# Nanobody Design Against Surface Layer Protein A

The target is a surface layer protein A domain-containing protein from Lactobacillaceae.

Target sequence: MLKNDFGKLPNGSWVYLNNNGDAVTGEQTIRGKKMCFMSDGIQVKGKSALGNDGKYHYYDANSGIRLS

Starting nanobody, numbered sequentially along the chain: EVQLLESGGGEVQPGGSLRLSCAASGFTFSDYIMSWYRQAPGKQREWVSTILRAGNTYYAESVKGRFTISRDNAKNTLYLQMSSLRAEDTAVYYCAKVEKLATPGSNDGEFSVYWGQGTLVTVKP

Predicted starting complex, target first:
């Protein structure tokens, strides 16, 4: 079972699979970095999205790591 | 031993509908991501749709809004409901058990699946 890692879908989009093998949503802390996932599980990259603090943050276009 | 058996293919008129099924055995179906792929004559096999364990679904742009992937974990069965079929949808359709997704720092673009035998869908001119 695929779990605890990123997965790249064939269309080039990324998801993160948690310990249960399920795609995460919302802002997450993964390996010490804040990253964001849309409601369908697709990682936010190169744009802003709402963080857990209720504020918009920019997520890097390449890594998806929150920059601000 | 993993077995994937597709069915439900056939001939259909443009604008028609078909429902494909894939009977799975030899593994814990509910633990795995499942996909549909297709291959038209003379073309490379292409991704159609993926469904995660929890039911999240993803589609190639060419089929979005026309095809619906679903699963019945109690019956170990994957489905593809196809509607508004077009001539370019003519292909052998394959059920796939996803073994590995591409990950950061691995050989990017590697996507490892176990394939079924396929079922032919022909959309008449």
């Amino acid at each position: 079972m695929l779990k605890n890692d990123f997965g790249k879908l064939p269309n080039g989009s990324w998801v993160y699979l948690n310990n249960n093998g399920d795609a995460v949503t919302g802002e997450q802390t993964i390996r010490g970095k804040k990253m964001c996932f849309m409601s369908d599980g697709i990682q936010v990259k190169g744009k802003s999205a709402l963080g857990n603090d209720g504020k918009y943050h920019y997520y890097d276009a390449n890594s998806g790591i929150r920059l601000s | 031993e993993v077995q994937l058996l597709e069915s439900g293919g056939g001939e259909v008129q443009p604008g028609g509908s078909l429902r494909l099924s894939c009977a799975a055995s030899g593994f814990t179906f509910s633990d795995y991501i499942m996909s549909w792929y297709r291959q038209a004559p003379g073309k490379q096999r292409e991704w159609v749709s993926t469904i995660l364990r929890a039911g999240n679904t993803y589609y190639a742009e060419s089929v979005k809004g026309r095809f619906t992937i679903s699963r019945d974990n109690a019956k170990n069965t994957l489905y593809l409901q196809m509607s508004s079929l077009r001539a370019e949808d003519t292909a052998v359709y394959y059920c796939a058990k996803v073994e590995k997704l591409a990950t950061p720092g691995s050989n990017d673009g590697e996507f490892s699946v176990y394939w079924g035998q396929g079922t032919l869908v022909t959309v008449k001119p």

None of these binders has been made or tested; all structures and binding effects are predictions.

## CDR2 and the target's loops

Round 1 makes the substitution Y58->L in the nanobody's CDR2. The tyrosine rests against target L9 and I42 and hydrogen bonds to the backbone of target D40. The variant comes out behind in the prediction, so the starting sequence remains the working design. No reliable bound structure emerges, so the new contacts are unknown. Leucine may be too short, or the wrong shape, to replace an aromatic ring here.

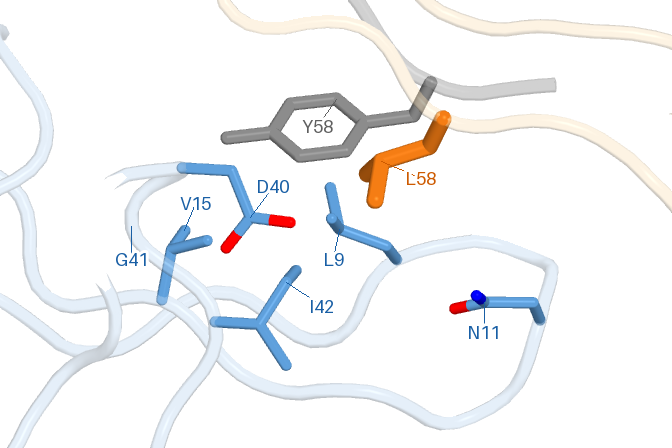
Y58->L near target L9, D40 and I42, with the old side chain in gray, the new one in orange and target residues in blue. Dashes in these pictures mark polar contacts in a single prediction; some don't hold up in repeat predictions, and the text doesn't count them.

Round 2 tries R53->H. The arginine lies against target M1 and hydrogen bonds to the backbone of target N20. The prediction puts this variant behind. Histidine keeps the contact with target M1 but loses the hydrogen bond, probably because it cannot reach as far.

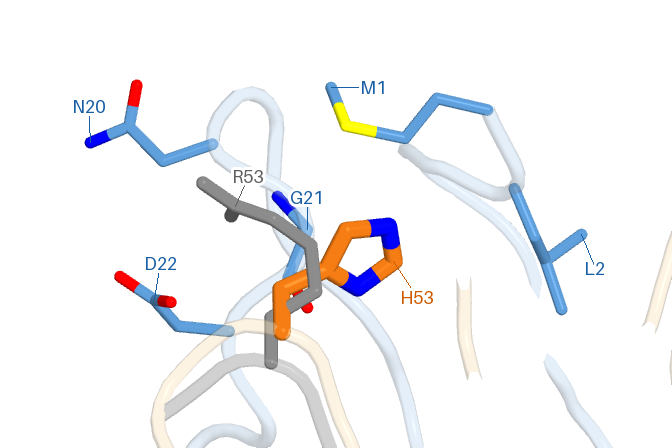
R53->H beside target M1, N20, G21 and D22.

## Across the CDR loops

Round 3 combines P104->F and D108->P in CDR3. P104 sits against the aromatic rings of target F6 and W14, while D108 has no lasting contact with the target. Together they come out behind. F104 only grazes target W14, P108 makes no steady contact, and binder A102 loses its packing against target K8. A compact proline may fit this aromatic surface better than a projecting phenyl ring, although the new proline could also be distorting the loop.

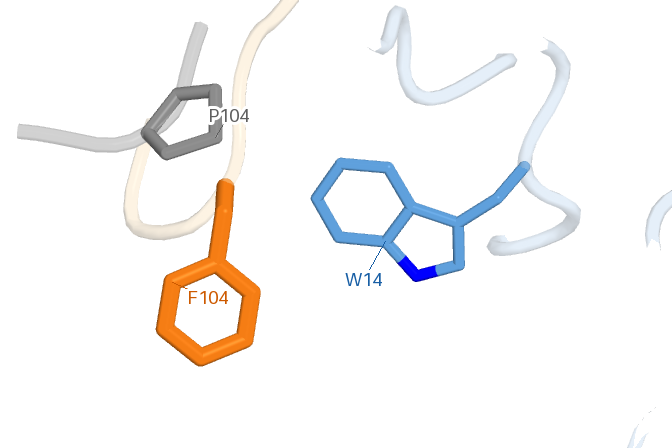
P104->F near target W14, with the old binder superimposed on the new pose.

Round 4 pairs A54->Y with N56->H in CDR2. A54 contacts target D22, and N56 just brushes target D40. The pair comes out about level with the working design and is not kept. Y54 still meets target D22, while H56 lies against target A23 and D40 and hydrogen bonds to the latter's backbone. The contacts do not explain why these additions bring no predicted gain.

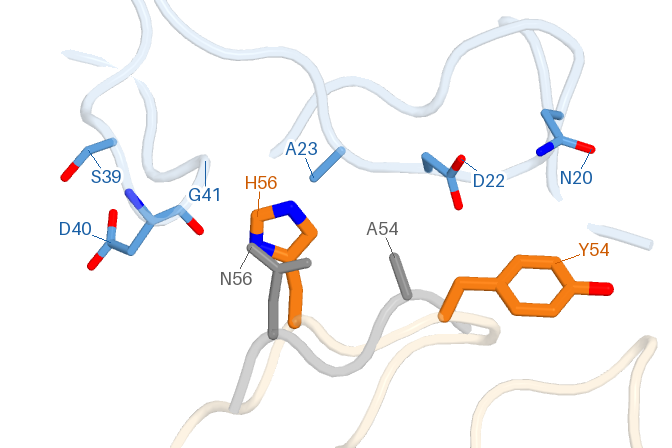
A54->Y and N56->H with target D22, A23 and D40.

Round 5 introduces T103->L and F111->E in CDR3. T103 lightly touches target D5, F6 and W14, and F111 leans on target P10. This variant falls behind in the prediction. L103 retains only a faint touch on target W14, and E111 still meets target P10. A carboxylate is plausibly a poor partner for that nonpolar ring, but either substitution could be responsible.

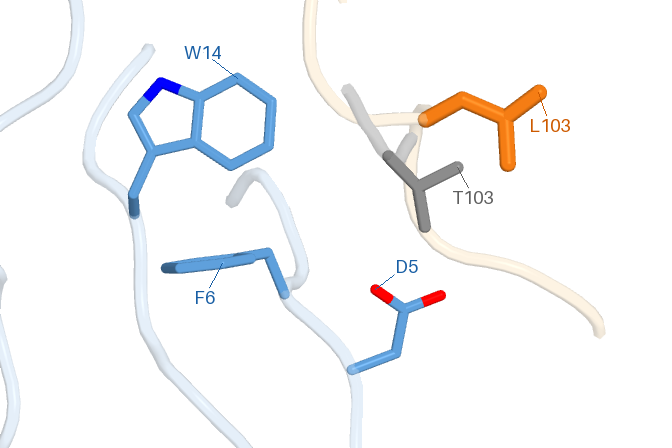
T103->L next to target D5, F6 and W14.

Round 6 makes Y32->R in CDR1 and R53->K in CDR2. Y32 skims target M1, while R53 has its contact with target M1 and its hydrogen bond to the target N20 backbone. In the prediction, the pair ends up behind. Lysine preserves the hydrogen bond, but neither new residue holds on to target M1. Arginine's flat guanidinium group may cover methionine better than lysine's small amino group does, though the effect cannot be separated from that of Y32->R.

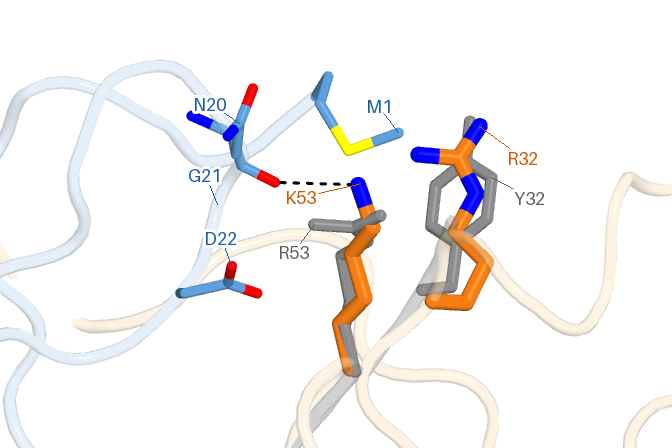
Y32->R and R53->K around target M1, N20 and D22.

## CDR3 and the target stretch around K8

Round 7 places two tryptophans side by side, K100->W and L101->W. K100 has no stable target contact, whereas L101 nestles against target L2 and G7. The variant comes out behind, and it cannot be placed on the target with confidence. Because glycine lets a partner approach the backbone closely, one possibility is that leucine already fills the available space and tryptophan crowds it. W100 might also disturb the loop.

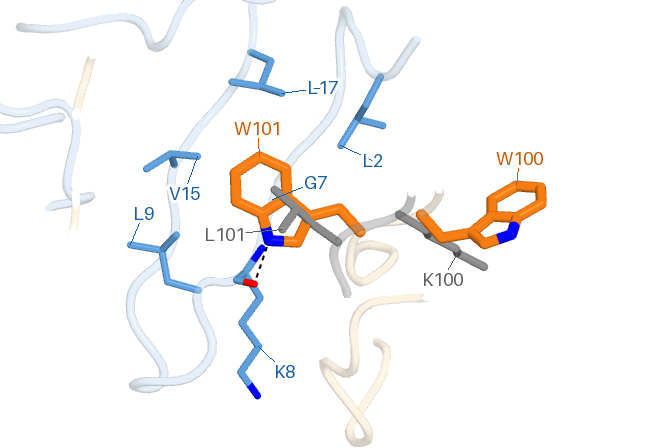
K100->W and L101->W near target L2, G7, K8 and L9.

Round 8 changes only the residue that leans on target P10, with F111->P. It comes out ahead in the prediction and becomes the working design. P111 touches the same target proline, so the contact alone does not account for the gain. Proline keeps the position nonpolar and restricts the backbone, which may steady CDR3. In this model, binder R53 also contacts target G21 and forms a salt bridge with target D22.

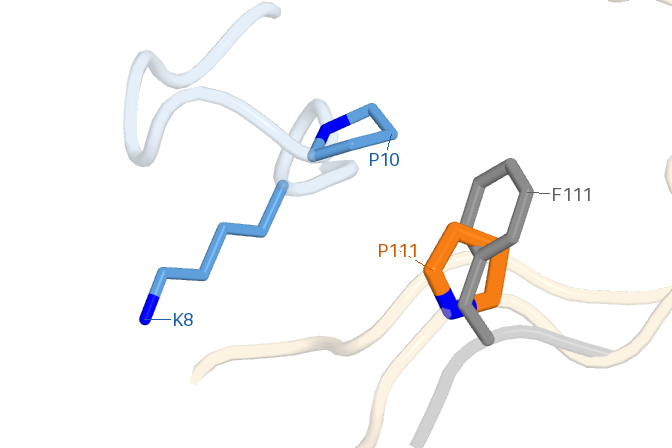
F111->P with target K8 and P10.

## Polar contacts of CDR2 and CDR3

Round 9 tests N56->R. In the current working design, N56 hydrogen bonds to the backbone of target D40. The substitution lands behind in the prediction. R56 rests on target D40 and bonds to the backbone of target S39 instead, and binder I33 gains a contact with target L2. However, binder R53 loses its interactions with target M1, N20 and D22. A second long, positive side chain in CDR2 may displace the first, at a cost that outweighs the new contacts.

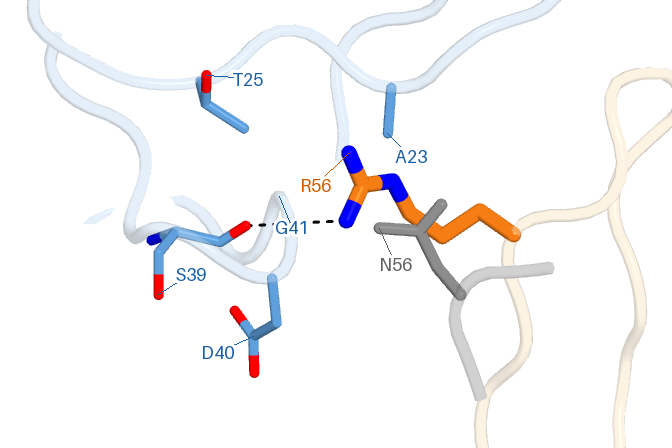
N56->R among target A23, S39 and D40.

Round 10 makes R53->T, replacing the arginine that touches target M1 and G21, bonds to the target N20 backbone and pairs with target D22. The result comes out far behind. Threonine only grazes target M1 and G21. Binder A54 gains a contact with target D22, but binder N56 loses its hydrogen bond and binder A102 its packing on target K8. These wider losses suggest that the arginine helps seat the whole nanobody.

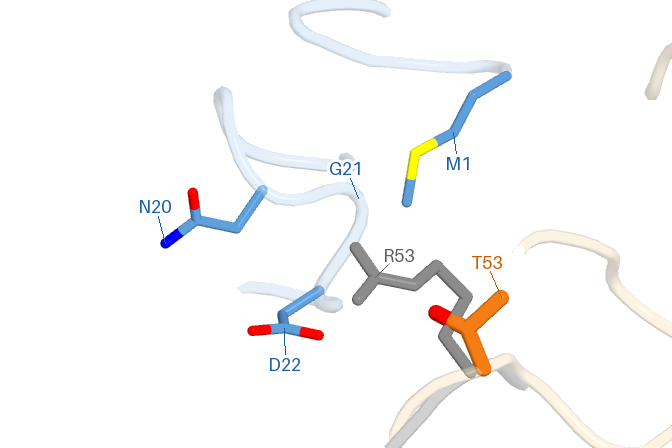
R53->T facing target M1, N20, G21 and D22.

Round 11 introduces G109->D at a CDR3 position with no steady target contact. The prediction places it ahead, and D109 joins P111 in the working design. The aspartate forms a salt bridge with target K8, a residue already held by binder A102. The likely benefit is that the lysine gains a complementary charge while the existing contacts are preserved.

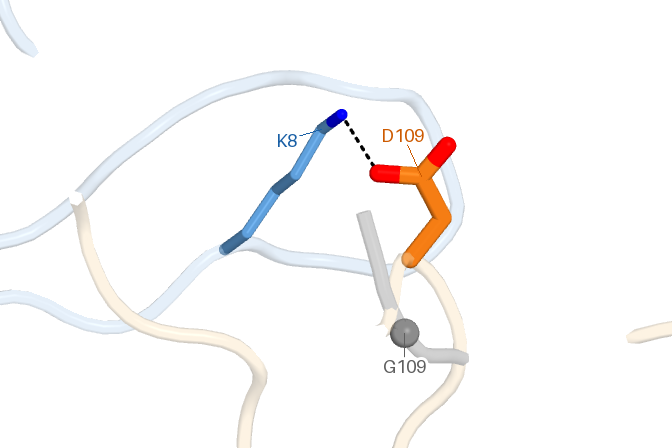
G109->D and target K8.

Round 12 applies R53->T to the design that now carries D109. Beforehand, R53 again engages target M1, N20, G21 and D22. The variant finishes far behind in the prediction. This time threonine hydrogen bonds to the backbone of target G21, and binder A54 again picks up target D22. A short, neutral side chain apparently cannot replace arginine's reach and charge, even when it finds a hydrogen bond of its own.

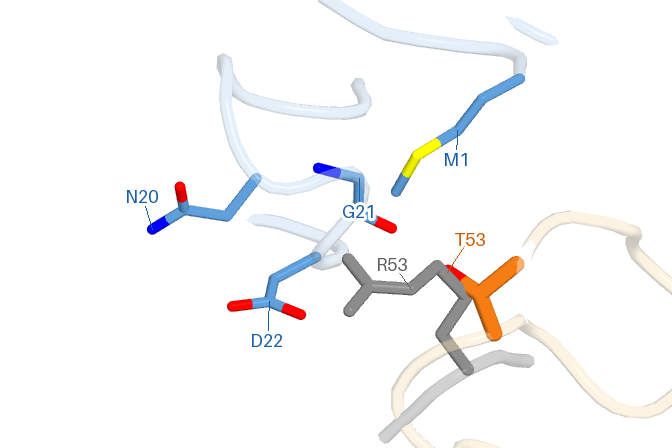
R53->T shown with target M1, N20, G21 and D22.

## Packing surfaces of the CDRs

Round 13 combines Y58->F and A102->P. Y58 lies against target L9 and I42 and bonds to the target D40 backbone. A102 touches target K8 and shares a main-chain hydrogen bond with it. The pair comes out ahead in the prediction, and both substitutions enter the working design.

F58 gives up the hydrogen bond but rests against target L9, D40 and I42. Taken with the leucine result, this suggests that the ring matters more than the hydroxyl. P102 keeps both interactions with target K8. Proline has no amide hydrogen, but its carbonyl can still accept a hydrogen bond, and its ring may stiffen the loop. Neither substitution is tried alone, so the gain belongs to the pair.

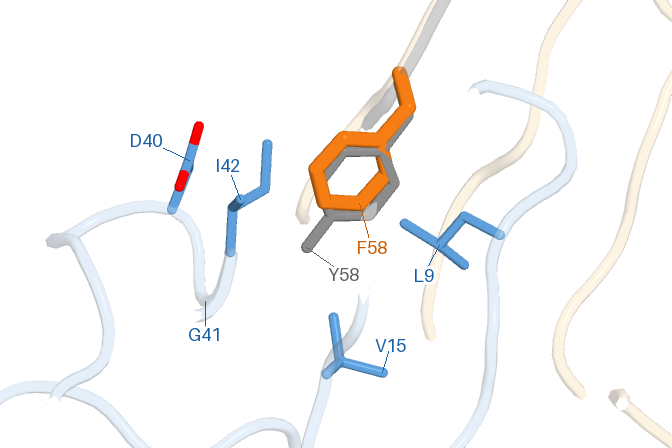
Y58->F against target L9, D40 and I42.

Round 14 tries D31->Y in CDR1, where the aspartate contacts target M1. The prediction is essentially unchanged, and D31 stays. Tyrosine meets the same methionine, so this contact seems to tolerate quite different side chains without rewarding a larger one.

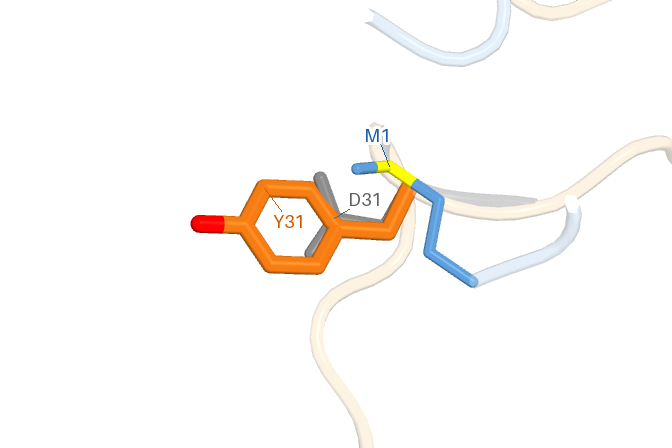
D31->Y beside target M1.

Round 15 makes P102->E and P104->M. P102 holds target K8 through packing and a main-chain hydrogen bond, and P104 sits on target F6 and W14. The prediction leaves this variant far behind. Both new residues keep those contacts, E102 adds a salt bridge to target K8, and binder T103 gains a contact with target D5. Only the packing of binder P111 on target P10 is lost. The contacts hardly explain so large a drop; removing two prolines may cost CDR3 the rigidity that holds it in a binding shape.

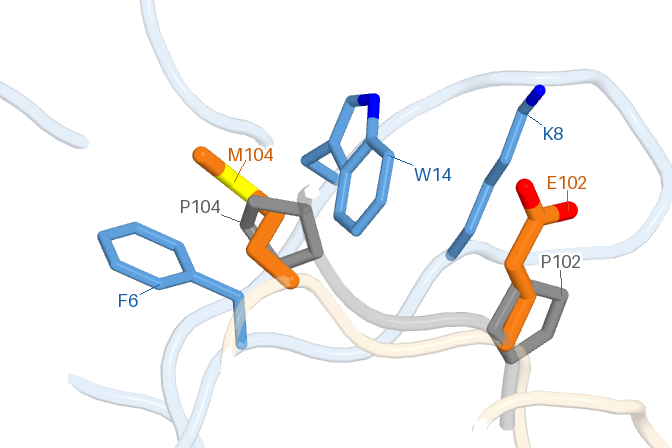
P102->E and P104->M with target F6, K8 and W14.

Round 16 pairs Y32->L with R53->G. Y32 lightly brushes target M1, while R53 spans target M1, N20, G21 and D22. This pair comes out far behind. Neither new residue makes a lasting target contact. Loss of the arginine is probably the main cause, given the threonine results, although L32 may contribute.

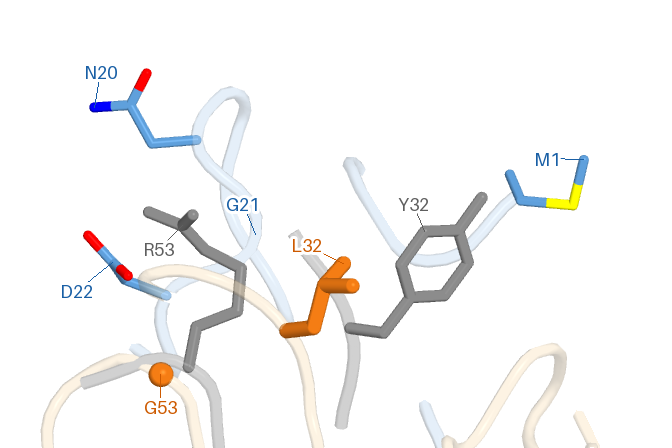
Y32->L and R53->G near target M1, N20, G21 and D22.

Round 17 makes T50->I in CDR2, where threonine only just reaches target P10. The variant comes out roughly even with the working design and is not carried forward. Isoleucine makes fuller contact with that proline, but the added nonpolar packing appears to count for little.

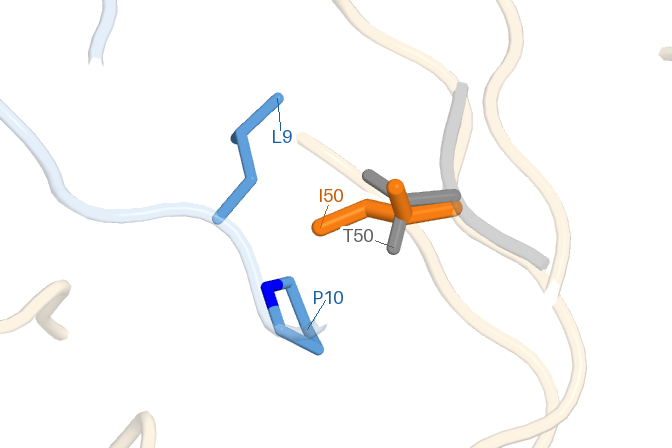
T50->I next to target L9 and P10.

## The whole interface

The best design overall is the working design from round 13, carrying Y58->F, A102->P, G109->D and F111->P. It comes out far ahead of the starting nanobody in the prediction, and its interface is modelled with confidence.

Final sequence: EVQLLESGGGEVQPGGSLRLSCAASGFTFSDYIMSWYRQAPGKQREWVSTILRAGNTFYAESVKGRFTISRDNAKNTLYLQMSSLRAEDTAVYYCAKVEKLPTPGSNDDEPSVYWGQGTLVTVKP

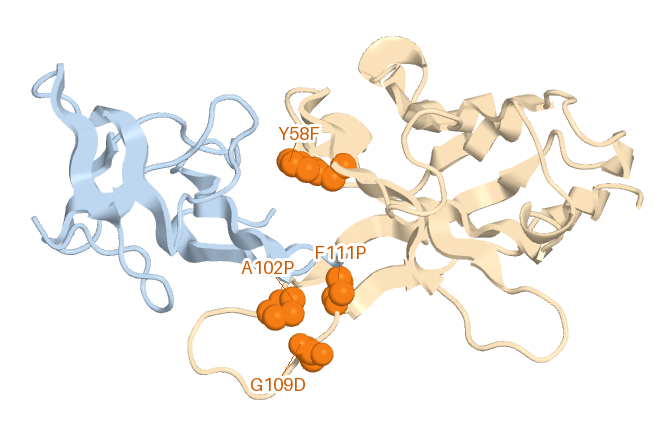
The final complex, with the target in pale blue, the binder in pale orange and the side chains that differ from the start as orange spheres.

In CDR2, the predictions favor arginine at binder position 53, where its length and charge let it lie on target M1 and G21, bond to the target N20 backbone and pair with target D22. They also favor an aromatic ring at position 58 over target L9 and I42, with no apparent need for a hydroxyl. A modest polar residue at position 56 serves the target D40 backbone.

In CDR3, the favored design has leucine at 101 against target L2 and G7, and prolines at 102 on target K8, at 104 on target F6 and W14, and at 111 on target P10. Aspartate at 109 supplies a charge partner for target K8. Framework W47, never varied, rests on target P10 and N11, while binder positions 31 and 50 tolerate the replacements tried.

The predictions argue against replacing binder R53, adding arginine at 56 or exchanging the ring at 58 for leucine. On the weaker evidence of paired substitutions, they also disfavor tryptophans at 100 and 101, glutamate at 111 and removal of the prolines at 102 and 104. Added contacts alone do not reliably help, and they seem most useful when the arginine's interactions and the shape of CDR3 are left intact.